The target is a HEAT repeat domain-containing protein from a Bryobacterales bacterium, and the sequence here may be just one domain of it. Its site is a largely helical surface where hydrophobic side chains and exposed glycines lie between charged residues.

Target sequence: MKRAIGVSLFLGIVLARRGMDTAKLLDGYVDDLAALLNDPDGGLRNGTVFVLGNLFPTTPPKALTYFEAHLTDKANSDQAAAGVADALLRSGNAAFIAEVLKFAEQRPQIKGSVIQRLGVNHITTDEALKFIHSAFVDPKLRQAAIEAIGDLPGDVRKGFAQDWHM

Starting binder, an 89-residue minibinder: SNQEARDLVILTVLDALKEYLPEFKDDIEKVTEAFENGDYDALDEAADEFYDRYIEKLEEMEDVDDDEEELAEFIKEQLESIKRYLRNR

A model of the two together, with the target as the first chain:
Amino acid sequence: MKRAIGVSLFLGIVLARRGMDTAKLLDGYVDDLAALLNDPDGGLRNGTVFVLGNLFPTTPPKALTYFEAHLTDKANSDQAAAGVADALLRSGNAAFIAEVLKFAEQRPQIKGSVIQRLGVNHITTDEALKFIHSAFVDPKLRQAAIEAIGDLPGDVRKGFAQDWHM
Amino acid sequence: SNQEARDLVILTVLDALKEYLPEFKDDIEKVTEAFENGDYDALDEAADEFYDRYIEKLEEMEDVDDDEEELAEFIKEQLESIKRYLRNR
């Protein structure tokens, strides 16, 4: 079976198997790690998102608080904003998902990334499906919406096909 | 920003890669050791040798999928980022 989940989930599973000592160490650095989400180096930003978002079976509430606080920071590059958004989406928390979608409407440069991550993370809340649906009518976002729909469960995909005669 | 947090991200990513890719344990340990020693020339050599060997193994695989290609891109990105960090530190 092909893995539809990205590299960061595999690495997160590996780190969780190493145990609680790594998680406790990183918890002492959460403030400094959150600051690295704005680092000019894209590799360091991506590595930091990986560490904060995937080190634990459930993202610690403190880390989610820092991700939420950084979401709307106008100093974030588009790449950093997309990374923070993804970490919040992967929490599975409906309130954070709603906040990400609201933010993506206000920052169109990351909309494509957010749409893609809704599909990859199998997010099927009513707001997420509406968000993908609205993106389908935008020629710039239509391909991302089609790919996201393709990642969703079959009953959800059938709903989109009926609405758009797909 | 805090150098200790940067070091921690780098070391944690390298440890995760070592656990996920046990056949590359020695390659990744060389990268880690060079980084911990602050030895840029050793890091540059170890990182290039690790990446080259990883890509060679990937090219030998019959069933390379999108996830494996994503991992290769992640490894390359992280290794280049680590080299930049150490060079500028």

The binder's helix 1 initially lies along the target's Tyr29, Leu44, Phe50 and Val51, while its helix 4 meets Val7, Asp41, Gly43 and Asn46. Nothing here is measured in a lab: the structures are computed, and every outcome is a prediction drawn from them.

Each design adds swaps to the incumbent, the best binder so far. Swapped residues always belong to the binder, and the partners they touch belong to the target.

## Design 1: positions 19, 74, 78

Are E19D, F74P and Q78M predicted to be good or bad for binding? Glu19 in helix 1 touches Val14 and forms a salt bridge with Arg18. In helix 4, Phe74 rests on Val7 and Leu11, and Gln78 hydrogen-bonds to Gly43's backbone.

Result: Bad, by a wide margin. No reliable binding pose emerges. Proline probably disrupts helix 4, and methionine cannot replace glutamine's hydrogen bond.

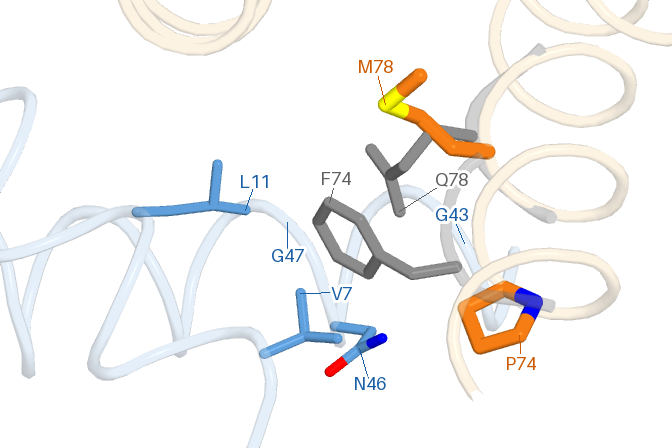
F74P and Q78M overlaid on the earlier pose near target Val7, Leu11 and Gly43, with old side chains gray, new ones orange and target residues blue. Throughout, dashed lines are the polar contacts of just the one model drawn; the text goes by what most predictions agree on, which may be fewer bonds.

## Design 2: positions 4, 12, 70

Are E4I, T12L and E70F expected to increase affinity? In helix 1, Glu4 touches and hydrogen-bonds to Tyr29, and Thr12 contacts Leu15 and Val51. Glu70 in helix 4 only grazes Gly6 and Val7.

Result: Yes, an increase is expected, and this becomes the incumbent. Ile4 stays against Tyr29, Leu12 meets Val51 and Leu55, and Phe70 finds Gln79. Extra hydrophobic contact plausibly outweighs the lost hydrogen bond and a few lost contacts elsewhere, though no swap can be credited alone.

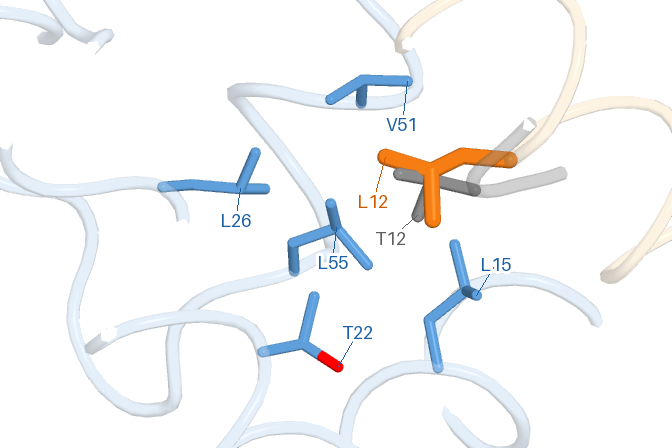
T12L beside target Leu15, Val51 and Leu55.

## Design 3: positions 6, 16, 19, 70

Do R6T, A16I, E19Y and F70E compromise predicted binding? Arg6 in helix 1 lies on Leu36 and Leu44 and pairs with Asp39. Ala16 touches Leu15 and Phe50, Glu19 pairs with Arg18, and Phe70 contacts Gln79.

Result: Yes, severely. The binder shifts. Ile16 meets Phe50 and Val51, but Thr6 keeps only Leu44, and Tyr19 and Glu70 have no lasting partner. Losing the salt bridges to Asp39 and Arg18 probably contributes.

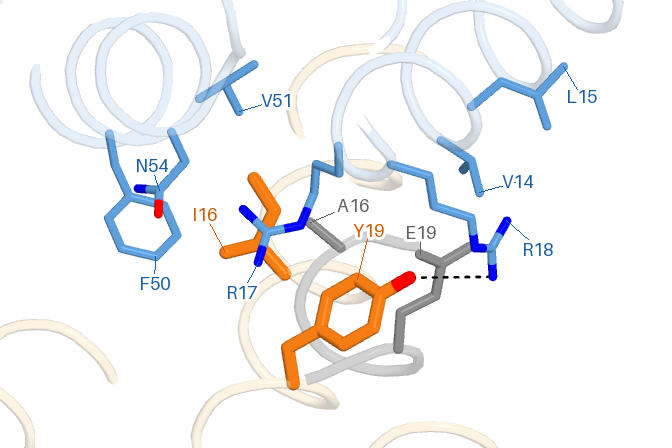
A16I and E19Y near target Arg18, Phe50 and Val51.

## Design 4: positions 5, 68, 77

Would A5I, E68Y and E77Y be a step backward in predicted binding? Ala5 in helix 1 sits against Asp32 and Leu33. In helix 4, Glu68 brushes Val7, while Glu77 contacts Gly43 and hydrogen-bonds to Asn46.

Result: Yes, a big one. The model cannot place the binder with confidence. Bulkier residues may not fit at 5 or 77, and the Asn46 bond is probably lost.

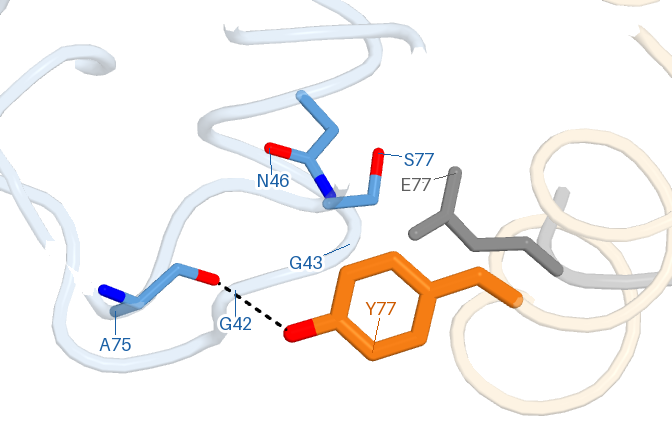
E77Y near target Gly42, Gly43 and Asn46.

## Design 5: positions 16, 19, 77, 78

Do A16M, E19F, E77S and Q78Y make the modelled binder stick better? Ala16 touches Leu15 and Phe50, Glu19 pairs with Arg18, and Glu77 and Gln78 hydrogen-bond to Asn46 and Gly43 respectively.

Result: No, predicted binding is much worse. In a shifted pose, Met16 reaches Phe50, Asn54 and Leu55, and Tyr78 covers Gly43 and Gly47. Phe19 finds no stable partner, and Ser77 hardly reaches Gly43. The added packing apparently cannot repay the lost polar bonds.

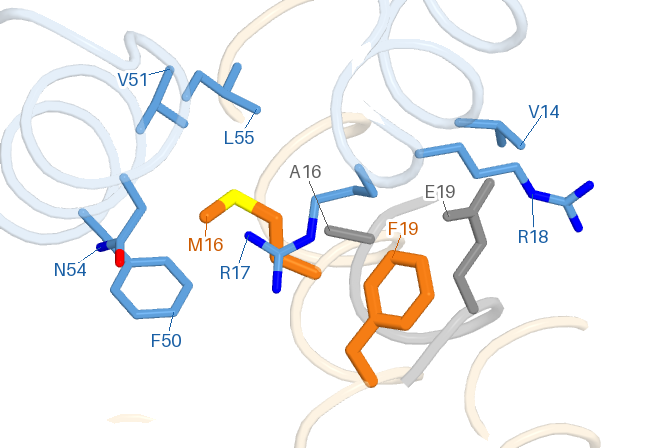
A16M and E19F near target Arg18, Phe50, Asn54 and Leu55.

## Design 6: positions 9, 12, 70

Are V9F, L12P and F70V good or bad for predicted binding? In helix 1, Val9 nestles among Leu44, Gly47, Thr48 and Val51, and Leu12 meets Val51 and Leu55. Phe70 touches Gln79.

Result: Very bad. No convincing complex forms. Phenylalanine may overfill the space at 9, and proline likely distorts helix 1.

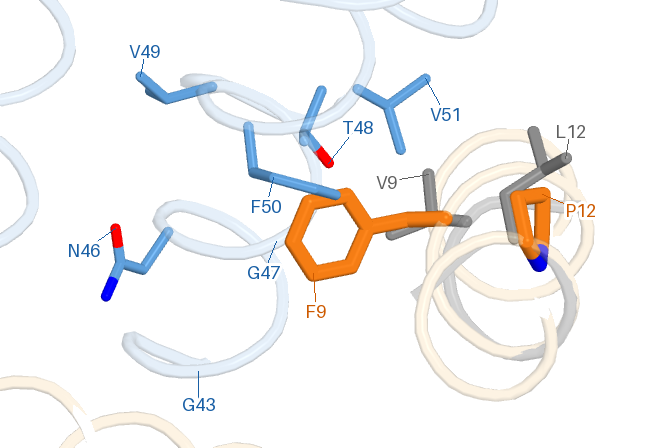
V9F and L12P overlaid on the earlier pose near target Gly47, Thr48 and Val51.

## Design 7: positions 65, 70, 71, 74

Should we expect higher affinity from D65S, F70S, L71F and F74W? Loop residue Asp65 skims Arg3 and Ala4. In helix 4, Phe70 touches Gln79, Leu71 touches Val7, and Phe74 now lies on Asn46 and Phe50.

Result: No, little change is expected, so the incumbent stays. Ser65 loses touch and Ser70 only grazes Gln79. Phe71 keeps Val7, while Trp74 spans Phe50 and Gln79, perhaps making up for the ring lost at 70.

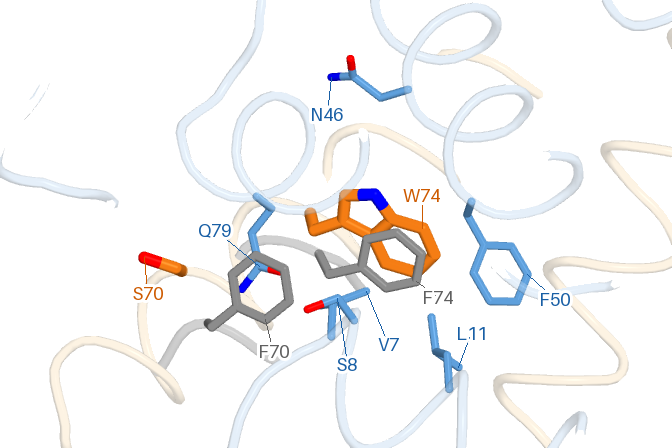
F74W and F70S near target Asn46, Phe50 and Gln79.

## Design 8: positions 9, 16, 17, 70

Do V9A, A16V, L17F and F70L weaken modelled binding? Val9 sits among Leu44, Gly47, Thr48 and Val51, and Ala16 touches Leu15 and Phe50. Its neighbour Leu17 has no regular partner, while Phe70 meets Gln79.

Result: Yes, they do. Val16 and Phe17 both contact Phe50, and Leu70 meets Asp78 and Gln79. Ala9, however, scarcely reaches its surroundings, and the binder's Ile4 leaves Tyr29. An underfilled space at 9 is a plausible cause.

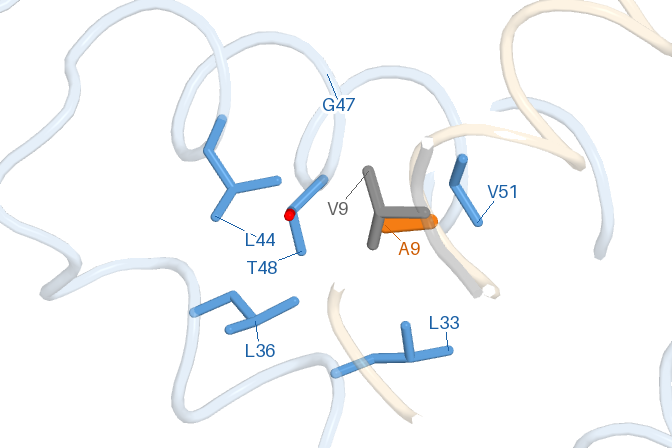
V9A among target Leu44, Gly47, Thr48 and Val51.

## Design 9: positions 13, 15, 78, 84

Would V13I, D15Q, Q78L and R84N set predicted binding back? In helix 1, Val13 lies on Gly47 and Asp15 pairs with Arg18. In helix 4, Gln78 bonds to Gly43's backbone and Arg84 pairs with Asp41.

Result: Yes, a long way. The model finds no dependable pose. The likely cost is polar: neutral amides cannot form salt bridges, and leucine's side chain cannot hydrogen-bond.

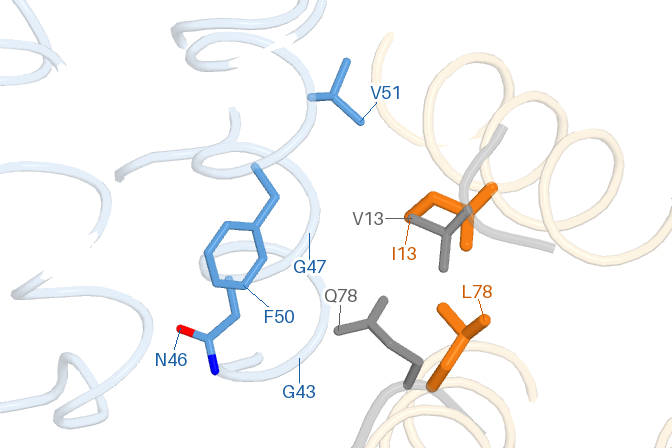
V13I and Q78L near target Gly43, Gly47 and Phe50.

## Design 10: positions 5, 6, 20, 81

Is the binder predicted to hold on better with A5R, R6M, Y20F and S81K? Ala5 adjoins Asp32 and Leu33, Arg6 pairs with Asp39, and Tyr20 in helix 1 touches Val7, Phe10 and Leu11. Ser81 in helix 4 hydrogen-bonds to Asp41 and Leu44's backbone.

Result: No, far worse, with no trustworthy pose. Methionine removes the charge facing Asp39, and long side chains may crowd positions 5 and 81.

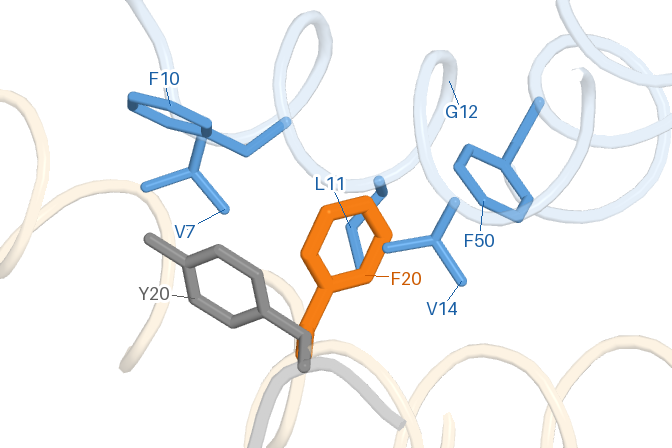
Y20F overlaid on the earlier pose near target Val7, Phe10 and Leu11.

## Design 11: positions 12, 13, 74

Good or bad for modelled binding: L12V, V13P and F74L? Leu12 contacts Val51 and Leu55, Val13 covers Gly47, and Phe74 rests on Asn46 and Phe50.

Result: Strongly bad. The binder's placement becomes uncertain. Proline in the middle of helix 1 is the likeliest culprit, although smaller residues at 12 and 74 could also loosen the fit.

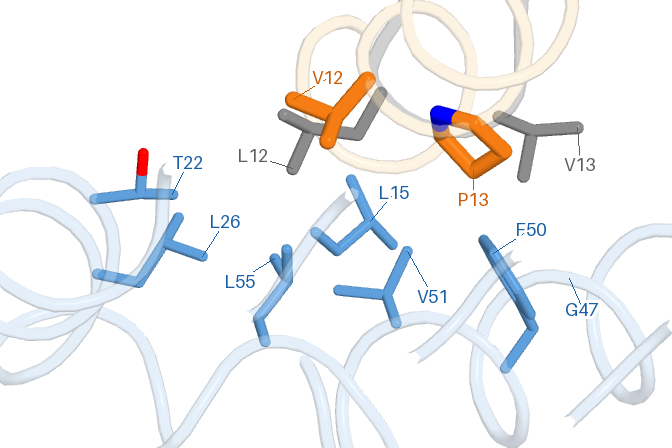
L12V and V13P overlaid on the earlier pose near target Gly47, Val51 and Leu55.

## Design 12: positions 5, 12, 77

Are A5D, L12D and E77L expected to raise affinity? Ala5 sits beside Asp32 and Leu33, Leu12 touches Val51 and Leu55, and Glu77 bonds to Asn46.

Result: No, a large decrease is expected, and no credible pose remains. Asp5 would face a like charge, Asp12 would press a charge into a hydrophobic patch, and Leu77 could not keep the hydrogen bond. Any of these might explain it.

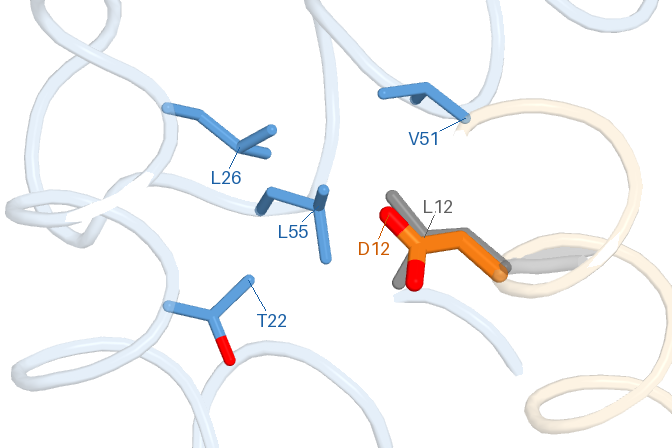
L12D overlaid on the earlier pose near target Leu26, Val51 and Leu55.

## Design 13: positions 74, 77, 78

Do F74N, E77F and Q78I compromise predicted binding? These helix 4 residues work side by side: Phe74 lies on Asn46 and Phe50, Glu77 bonds to Asn46, and Gln78 bonds to Gly43.

Result: Yes, heavily, leaving no well-defined complex. The swaps put a polar group where a ring packed and hydrophobic groups where hydrogen bonds formed, probably mismatching this surface.

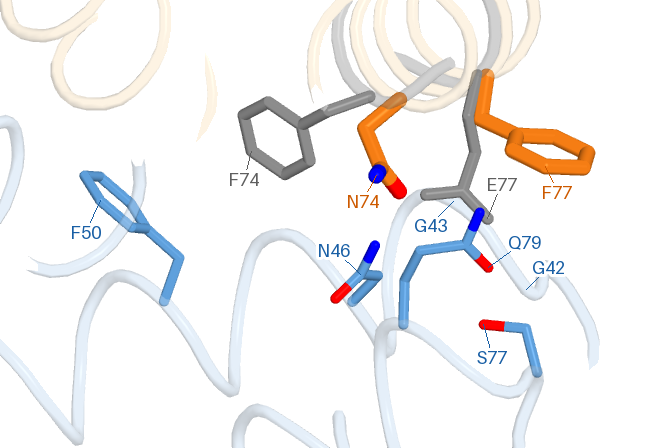
E77F and F74N overlaid on the earlier pose near target Gly43, Asn46 and Phe50.

## Design 14: positions 6, 36, 65, 66

Would R6K, E36V, D65S and D66L be a step backward for predicted affinity? Arg6 lies on Leu36 and Leu44 and pairs with Asp39, and Asp65 skims Arg3 and Ala4. Glu36 in helix 2 and Asp66 in helix 4 make no lasting contact.

Result: No, a large step forward, giving a new incumbent. Lys6 keeps arginine's contacts, Val36 brushes Arg3 and Val7, and Ser65 stays clear. The binder shifts, and Leu66 settles on Ile110, Gly112 and Ser113. The binder's Asp67 now hydrogen-bonds to Ser113 and pairs with Arg117, and its Phe70 reaches Ala82.

This new patch plausibly outweighs the binder's Val9 leaving Leu44 and its Asp15 leaving Arg18. D66L is a tempting explanation, but it is never tested alone.

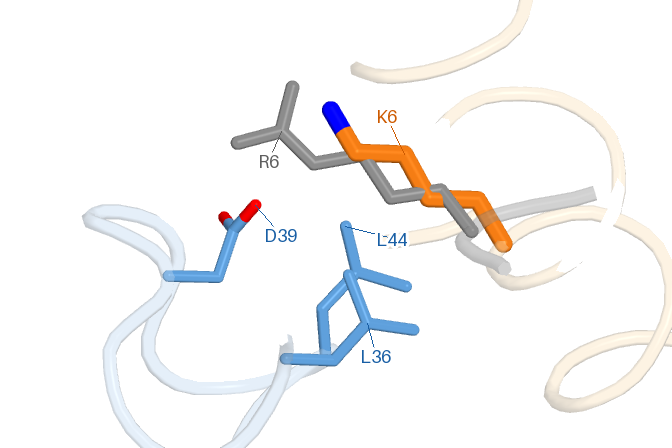
R6K beside target Leu36, Asp39 and Leu44.

## Design 15: positions 75, 81, 87

Do I75V, S81A and R87K make the modelled binder stick better? All are in helix 4, where Ile75 and Arg87 make no consistent target contact. Ser81 touches Gly43 and bonds to Asp41 and Leu44's backbone.

Result: No, predicted binding falls sharply. Val75 and Lys87 remain out of contact, and Ala81 keeps only Gly43. The binder's Leu66 and Phe70 also leave Ile110, and its Asp67 loses the Ser113 bond. Serine's hydroxyl may steady the whole helix against the target, though the other swaps could matter indirectly.

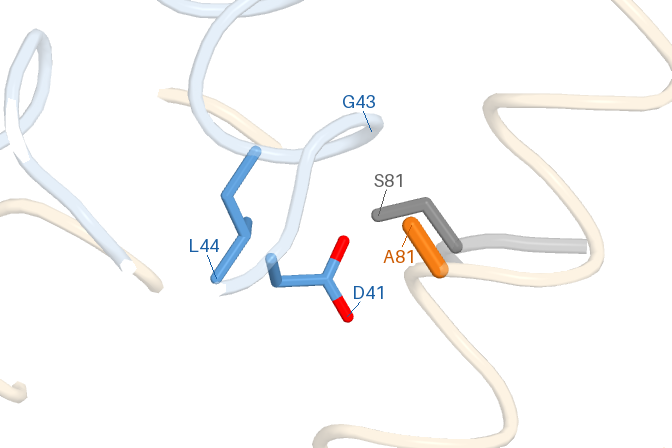
S81A beside target Asp41, Gly43 and Leu44.

## Design 16: positions 6, 84, 89

Are K6S, R84I and R89K predicted to be good or bad for binding? Lys6 lies on Leu36 and Leu44 and pairs with Asp39, while Arg84 pairs with Asp41. Arg89, in the binder's tail, has no stable partner.

Result: Bad, and markedly so. No reliable pose is found, probably because both aspartates lose their positive partners at once.

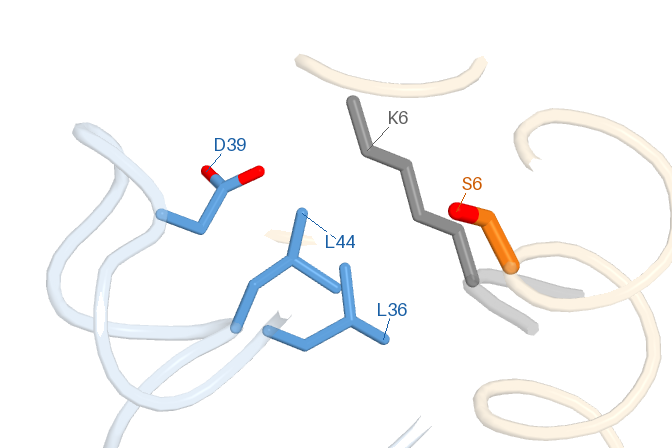
K6S overlaid on the earlier pose near target Leu36, Asp39 and Leu44.

## What this target wants

The best binder is design 14, which carries E4I, T12L and E70F from design 2, plus R6K, E36V, D65S and D66L. Its interface is confidently modelled, and it is predicted to bind far better than the start.

Final sequence: SNQIAKDLVILLVLDALKEYLPEFKDDIEKVTEAFVNGDYDALDEAADEFYDRYIEKLEEMEDVSLDEEFLAEFIKEQLESIKRYLRNR

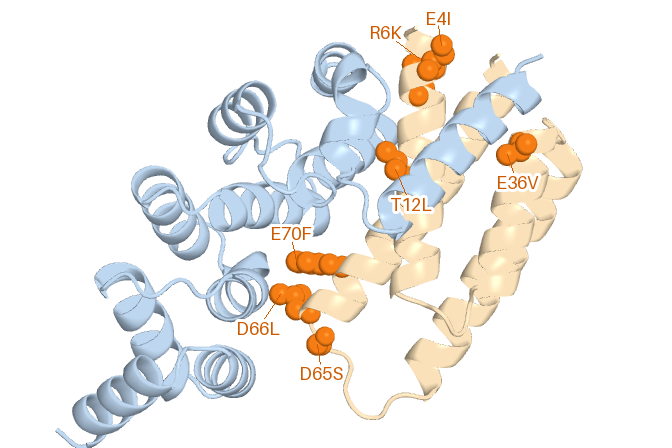
The final complex, with the target pale blue, the binder pale orange and side chains that differ from the start as orange spheres.

Because swaps always come in groups, the lessons for single positions are inferences. Along the binder's helix 1, the predictions favor a fitted hydrophobic face: Ile4 on the target's Tyr29, small alanines at 5 and 16, valines at 9 and 13 over Gly47, and Leu12 on Val51 and Leu55. Position 6 appears to need lysine or arginine, which can lie across Leu36 and Leu44 and still reach Asp39.

On the binder's helix 4, they favor Leu66 and Phe70 against the target's Ile110 and Ser113, Asp67 facing Arg117, and an aromatic residue at 74 on Phe50. Beyond these comes a polar row of Glu77, Gln78, Ser81 and Arg84, engaging the target's Asn46, Asp41 and the backbone of Gly43 and Leu44. Every design that alters this row is predicted to bind much worse.

The predictions argue against proline in either contact helix, a charge at binder position 12, resizing Val9, and giving up the bonds around the target's Asp39 to Asn46 in exchange for hydrophobic bulk.